# A nanobody against a bacterial thiamine-binding protein

The target, a bacterial thiamine-binding protein domain-containing protein: MSVIAELSIFPMDKGVSMSPYVARVVTVIKQSGLAYDFGPMGTTVEGDWDEVMQTVSACYKELEKDCDRIYLTLKVDSRKGRTNGLKGKTDSVAAKLEK

The starting nanobody: QVQLVESGGGVVQTGDSLMLSCTVSGHSVKIYTVGWFRQTPRKQREFVAAIRLLVDRKIYGNSVKGRFTVSRDNAKNMVYLRMNSLKPEDTAVYFCAVSLDADADYDDPDDYDYWGQGTQVTVSS

The two are predicted to dock like this:
């Protein structure tokens, strides 16, 4: 089954110095190889359940290295028969996300 | 700079198993993906397998899925390719490669930054 998940994760103990932590999470999501899209309240990721949850786990573990308090929300829509809900053609947008 | 050295190649019989090793050395450069490719005289490097290190995801080419396994040993800075049920079609020079770009395509050779020199695998009928 295809899963589309909306993920929001950030440290609660860093105040205004959040940007480096957000960048590390984005790098993990890029590494996942899954289709993703940035939204105003979080990142949407699409894959099968195991792929999506593996990615969510890696995001948490990345921040766990040096954050004392982490807030994570996850909303999941699972649907039989969906493929490539977030993927268009392989365009340069996903490949051109730098950093 | 990163240096890659493959080992473990050789001549084997159809149905045999073989394990290739890739030693990855270099200064403090963040490596995100390790890939295995193979090349015959036909020119195009064929994607074999990859591991995305931050998410520990293993990806396999269709022609090797179910027969080959990629793994790593971080303590030894090594990546392995175990090849089971070898066929004459698997005869090739095998390369390991690394990408320093977290967003690289795992199956595009142009997205890999450093390459080993290759090790020959020959599978006899």
């Amino acid at each position: 089954m295809s899963v589309i998940a909306e993920l929001s994760i950030f440290p609660m103990d860093k105040g205004v110095s959040m940007s480096p932590y957000v960048a590390r999470v984005v790098t993990v999501i890029k590494q996942s190889g899954l289709a993703y899209d940035f939204g105003p309240m979080g990142t949407t990721v699409e894959g099968d359940w195991d792929e999506v949850m593996q990615t969510v786990s890696a995001c948490y573990k990345e921040l766990e290295k040096d954050c004392d308090r982490i807030y994570l929300t996850l909303k999941v829509d699972s649907r039989k028969g969906r493929t490539n809900g977030l993927k268009g053609k392989t365009d340069s947008v996903a490949a051109k996300l730098e950093k | 700079q990163v240096q890659l050295v493959e080992s473990g190649g050789g001549v084997v019989q159809t149905g045999d198993s073989l394990m290739l090793s890739c030693t990855v050395s270099g200064h403090s450069v963040k490596i995100y993906t390790v890939g295995w490719f193979r090349q015959t005289p036909r020119k195009q490097r064929e994607f074999v397998a990859a591991i995305r290190l931050l998410v520990d995801r293993k990806i396999y080419g269709n022609s090797v899925k179910g027969r080959f396994t990629v793994s790593r040993d971080n303590a030894k800075n090594m990546v392995y390719l175990r090849m089971n049920s070898l066929k004459p079609e698997d005869t090739a020079v095998y390369f390991c490669a690394v990408s320093l770009d977290a967003d690289a395509d795992y199956d595009d050779p142009d997205d890999y930054d450093y390459w080993g020199q290759g090790t020959q695998v020959t599978v006899s009928s």

Residues are numbered sequentially along each chain, not by an antibody scheme. Every structure and binding outcome here was predicted; none was measured.

The site was mostly helical, running from target Thr27 to Ser32 and from Glu51 to Glu62, with the Gly33–Leu34 loop and the strand residue Tyr36 alongside. The nanobody's CDR1 and CDR2 surrounded target Gln31, and its CDR3 reached target Lys30. Each variant was built on the running best, initially the starting design, and compared with it.

## CDR2 and its neighbors around target Gln31

With Arg52→Lys and Arg57→Leu in CDR2, recognition of the target was predicted to deteriorate. The arginines had hydrogen-bonded to the backbones of target Gln31 and Ser32, respectively, and the variant had no reliable docking position. Leucine's side chain cannot donate such a bond, though either replacement could have been responsible.

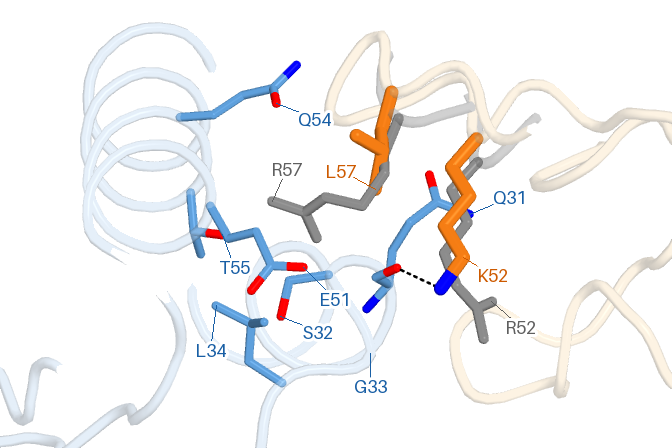
Arg52→Lys and Arg57→Leu near target Gln31, Ser32 and Glu51, with old side chains gray, new ones orange and target residues blue. Here and below, any dashes link polar atoms that lie close in one sampled model; the discussion ignores those that don't recur across predictions.

The computed effect of Leu54→Ser on binding was negative. This CDR2 leucine had rested against target Thr27, Val28 and Gln31, and with serine the complex became uncertain. A small polar side chain probably left that largely nonpolar patch uncovered.

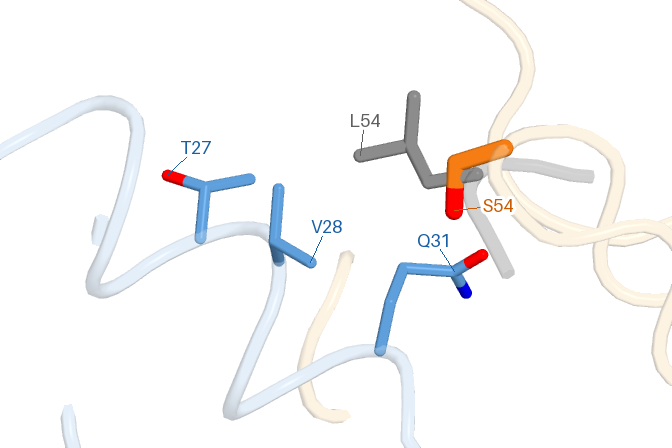
Leu54→Ser beside target Thr27, Val28 and Gln31.

Per the model, Leu53→Ser probably impaired recognition, leaving no convincing complex. The leucine had bonded to target Gln31 only through its own backbone, which serine shares, so the contacts did not explain the result. Its side chain may have supported the shape of CDR2.

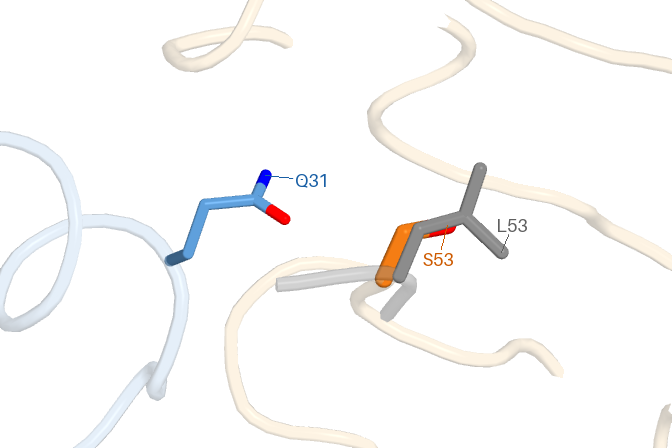
Leu53→Ser beside target Gln31.

For this binder, Arg52→Ser, Val55→Trp and Asp103→Phe together were expected to hinder binding. The original residues had touched target Gln31, Ser32 and Lys30, respectively, and the variant could not be placed with confidence. Serine may have been too short, or the aromatic rings too bulky.

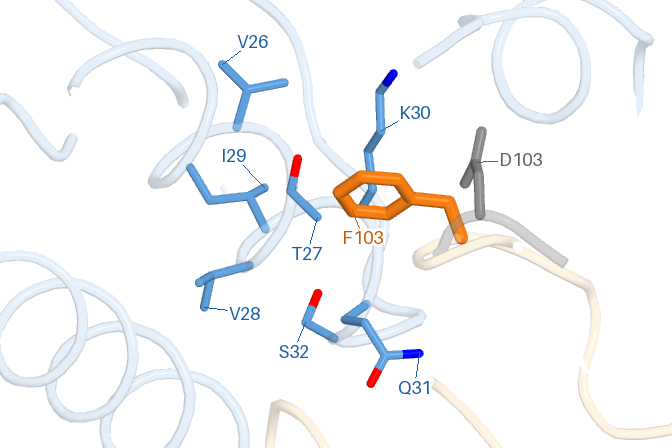
Asp103→Phe near target Thr27, Lys30 and Gln31.

With Thr33→Gly, Leu54→Ile and Val55→Ser, modelled recognition deteriorated and no clear arrangement emerged. Glycine removed the CDR1 hydroxyl that had bonded to target Gln31, while the other replacements reshaped the nonpolar side chains lying on target Val28 and Ser32. Their contributions could not be separated.

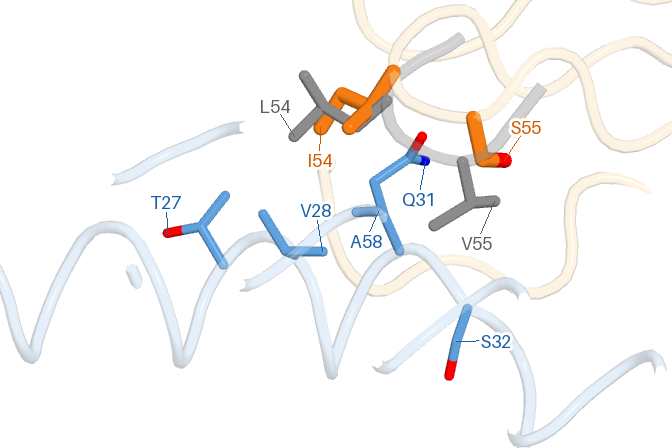
Leu54→Ile and Val55→Ser near target Val28, Gln31 and Ser32.

## The loops flanking target Lys30

The predicted effect of Tyr32→Arg with Asp103→Thr was negative, and the docking was unresolved. In CDR1, Tyr32 had lain against target Thr27 and Gln31; in CDR3, Asp103 had touched target Lys30. Adding a positive charge and removing a negative one may have suited that lysine's surroundings poorly.

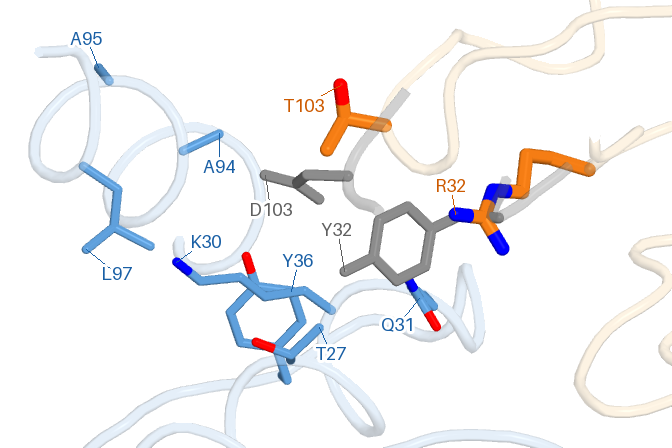
Tyr32→Arg and Asp103→Thr near target Thr27, Lys30 and Gln31.

According to the model, Tyr32→Lys with Ala102→Leu probably weakened recognition. The CDR3 alanine had only grazed target Thr27, Lys30 and Gln31. With no dependable complex to inspect, crowding by leucine could not be distinguished from loss of the tyrosine ring.

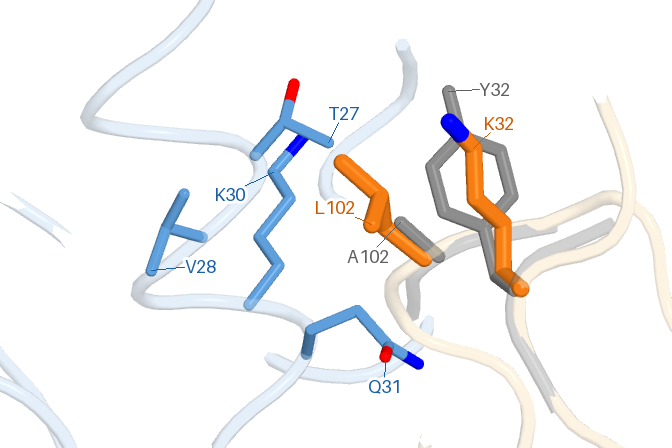
Tyr32→Lys and Ala102→Leu near target Thr27, Lys30 and Gln31.

On its own, Asp103→Phe was predicted to hinder binding, again without a well-defined complex. Trading a carboxylate for a large nonpolar ring beside target Lys30 suggested that this position preferred an acidic, or at least less bulky, side chain.

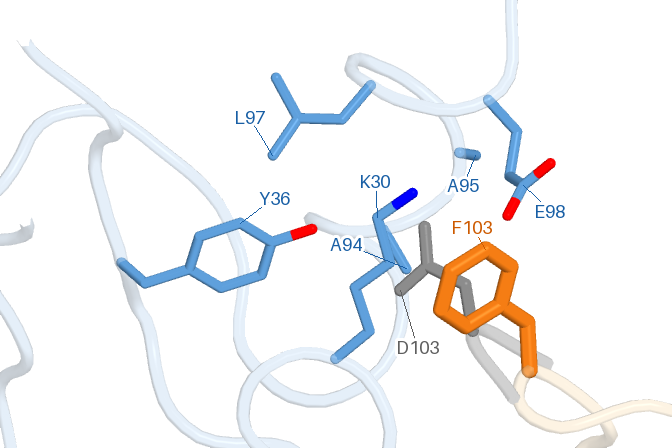
Asp103→Phe near target Lys30 and Tyr36.

When Tyr32→Phe, Arg52→Ser and Asp103→Gln were combined, computed recognition declined and the nanobody's placement became doubtful. Phenylalanine kept the ring, but serine lacked arginine's reach toward target Gln31, and glutamine brought no charge to target Lys30. None was tested alone.

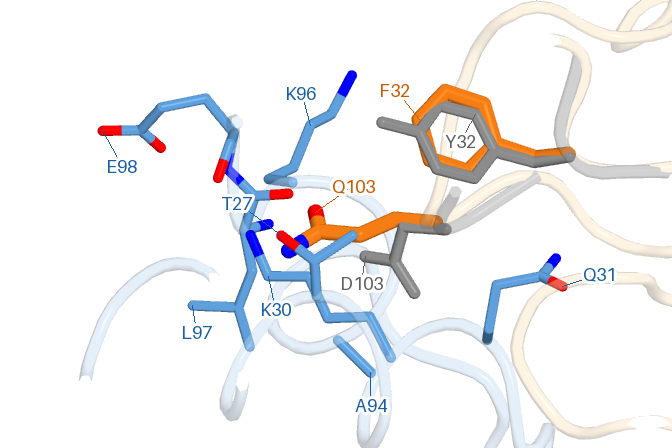
Tyr32→Phe and Asp103→Gln near target Thr27, Lys30 and Gln31.

The effect of Arg57→Lys with Asp103→Glu on predicted binding was positive, and this variant became the running best. Lys57 kept the hydrogen bond to the backbone of target Ser32 and formed salt bridges with target Glu51 and Asp91. Glu103 stayed against target Lys30 and added a hydrogen bond to target Tyr36, plausibly through its longer reach. Both replacements preserved charge, and either could have supplied the gain.

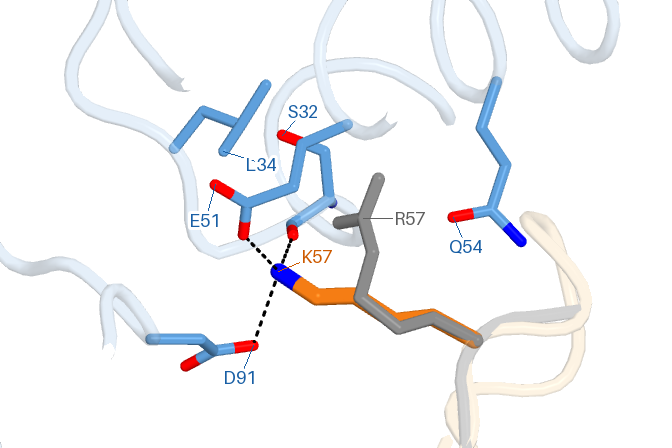
Arg57→Lys near target Ser32, Glu51 and Asp91.

Per the model, Ala102→Val probably enhanced recognition, and it was carried forward. In the running best, the alanine's backbone had bonded to target Gln31. Valine instead nestled against target Thr27, Lys30 and Gln31, while binder Lys57 settled against target Glu51. The branched side chain appeared to fill space that alanine had left empty.

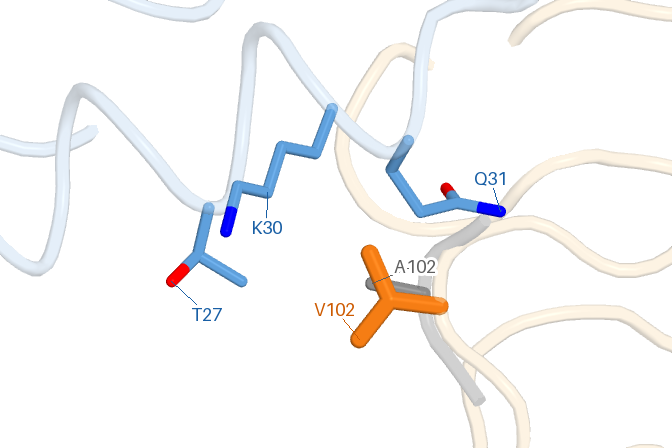
Ala102→Val beside target Thr27, Lys30 and Gln31.

## The CDR2 face and the edge of CDR3

For this binder, Arg52→Leu with Leu54→Ile was expected to hinder binding severely. Ile54 kept leucine's contacts, but Leu52 gave up a salt bridge with target Asp91 and contact with target Ser32. Binder Val55 shifted from target Ser32 to Gln31, while binder Thr33 lost its hydrogen bond to that glutamine and Tyr32 its packing there. The missing arginine was a plausible cause, though not an isolated one.

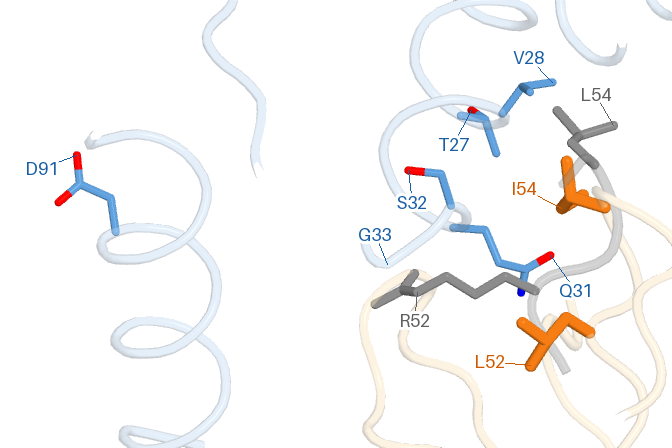
Arg52→Leu and Leu54→Ile near target Val28, Gln31 and Asp91.

With Tyr32→Val, Val55→Pro and Asp105→Glu, recognition was predicted to deteriorate sharply, and no trustworthy complex remained. Proline lacks an amide hydrogen and may have disrupted the backbone bond from binder position 55 to target Gln54. The tyrosine ring on target Gln31 was also gone, whereas Asp105 had merely brushed target Lys96.

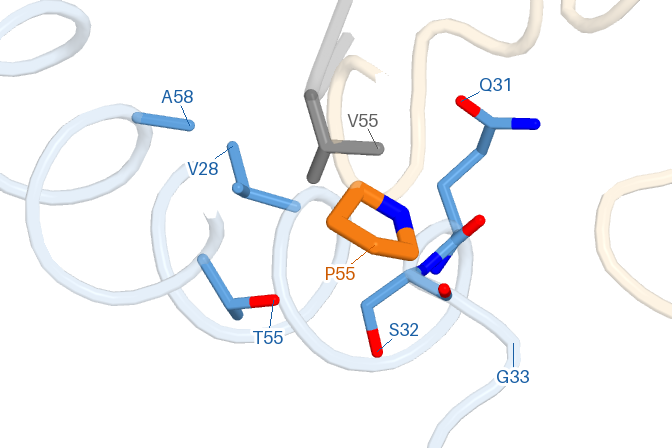
Val55→Pro near target Gln31, Ser32 and Ala58.

The modelled effect of Arg52→Leu, Leu53→Asn and Asp107→Ser was strongly negative. Asn53 kept the backbone bond to target Gln31, but the salt bridges from binder Arg52 to target Asp91 and from CDR3 Asp107 to target Lys96 disappeared. Binder Tyr32, Lys57 and Val102 also lost some packing. A new salt bridge between binder Glu103 and target Lys30 evidently did not compensate.

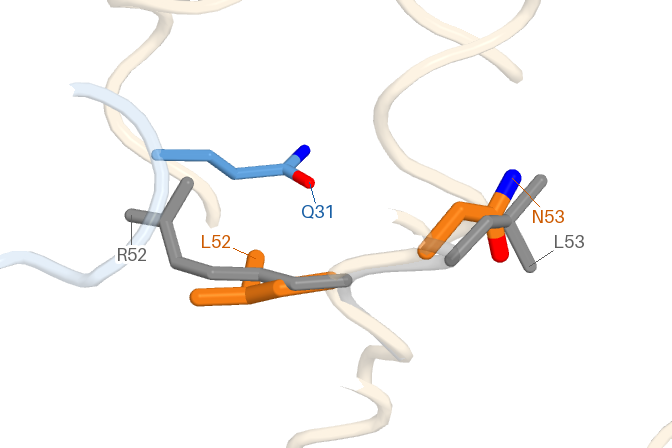
Arg52→Leu and Leu53→Asn beside target Gln31.

By the model's account, Val55→Arg with Asp107→Asn probably impaired recognition greatly, leaving the docking undetermined. Arginine may have been too large for valine's place against target Ser32 and Ala58, and neutral asparagine could not maintain a salt bridge with target Lys96.

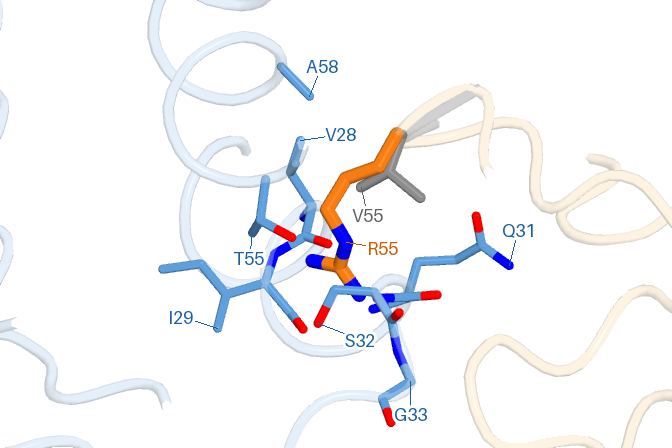
Val55→Arg near target Ser32, Thr55 and Ala58.

Together, Val55→Thr and Asp56→Asn were predicted to hinder binding badly, with no credible complex. Both original residues had bonded to target Gln54 through their backbones, and both replacements roughly preserved shape, so the contacts explained little. A hydroxyl facing target Ala58, or the lost negative charge, may have mattered.

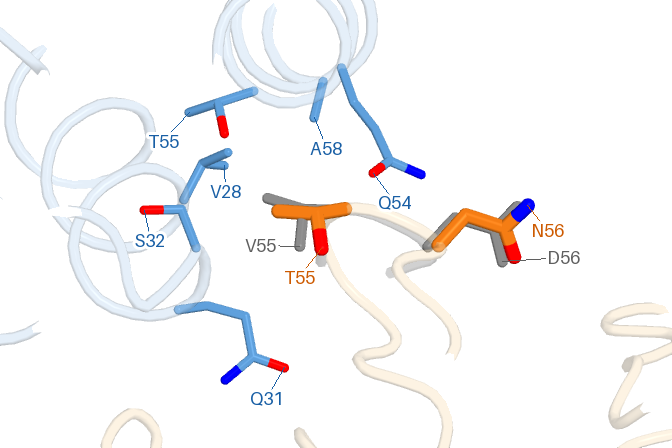
Val55→Thr and Asp56→Asn near target Ser32, Gln54 and Ala58.

With Lys57→Arg, computed recognition continued essentially unaltered, and the running best kept its lysine. Arginine retained the bond to the backbone of target Ser32. It exchanged the salt bridges for hydrogen bonds to target Gln54, Thr55 and the Glu51 backbone, and lay against target Leu34. The two basic residues seemed to offer comparable ways of engaging this spot.

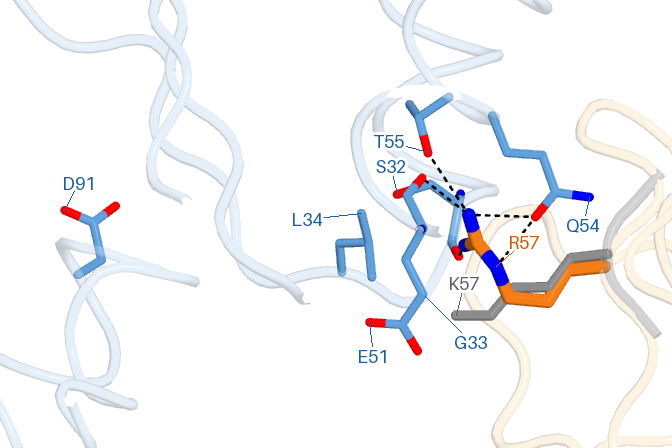
Lys57→Arg among target Ser32, Leu34, Glu51, Gln54, Thr55 and Asp91.

The predicted effect of Leu54→Met, Lys57→Arg and Tyr106→Pro was positive, and all three were kept. Met54 covered target Thr27, Val28 and Gln31 as leucine had, and Arg57 again bonded to target Ser32, Glu51, Gln54 and Thr55. In CDR3, Pro106 abandoned tyrosine's contacts with target Asp91 and Lys96. Since arginine alone had been neutral, the gain probably involved methionine's flexible fit or proline's stiffening of the loop, though the contacts could not settle which.

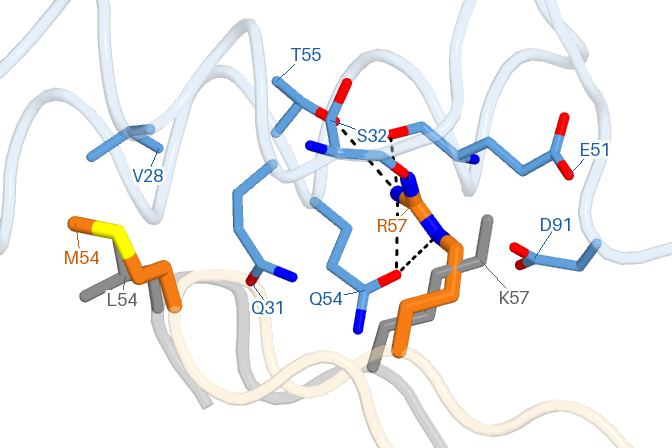
Leu54→Met and Lys57→Arg near target Val28, Gln31, Ser32 and Glu51.

## What the target asks of a binder

That last variant was the overall best. It carried Leu54→Met, Ala102→Val, Asp103→Glu and Tyr106→Pro, had a confidently modelled interface, and was predicted to bind far better than the start.

Its sequence: QVQLVESGGGVVQTGDSLMLSCTVSGHSVKIYTVGWFRQTPRKQREFVAAIRLMVDRKIYGNSVKGRFTVSRDNAKNMVYLRMNSLKPEDTAVYFCAVSLDVEADPDDPDDYDYWGQGTQVTVSS

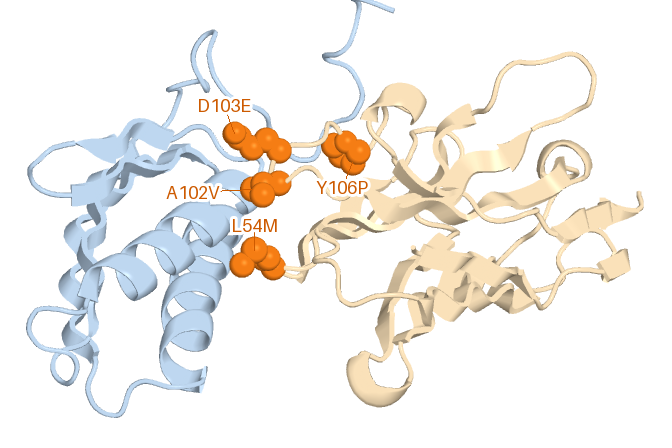
The final complex, with the target pale blue, the nanobody pale orange and side chains that differ from the start as orange spheres.

The predictions favored enclosing target Gln31 with hydrogen bonds from the side chains of binder Thr33 and Arg52 and the backbones of binder positions 32, 53 and 54. Around that center, they favored leucine or methionine at binder position 54 over target Val28, and compact valines at 55 and 102 against target Ala58 and Thr27, respectively. Farther out, they favored lysine or arginine at binder position 57 near target Glu51, and an acidic residue at 103, with glutamate reaching both target Lys30 and Tyr36.

The clearest replacements to avoid were serine at binder position 53 or 54 and phenylalanine at 103, each unfavorable alone. Every variant that replaced binder Tyr32, Arg52, Val55 or Asp107 also fared worse in the predictions, but always alongside other replacements, so the case for keeping those residues was less direct.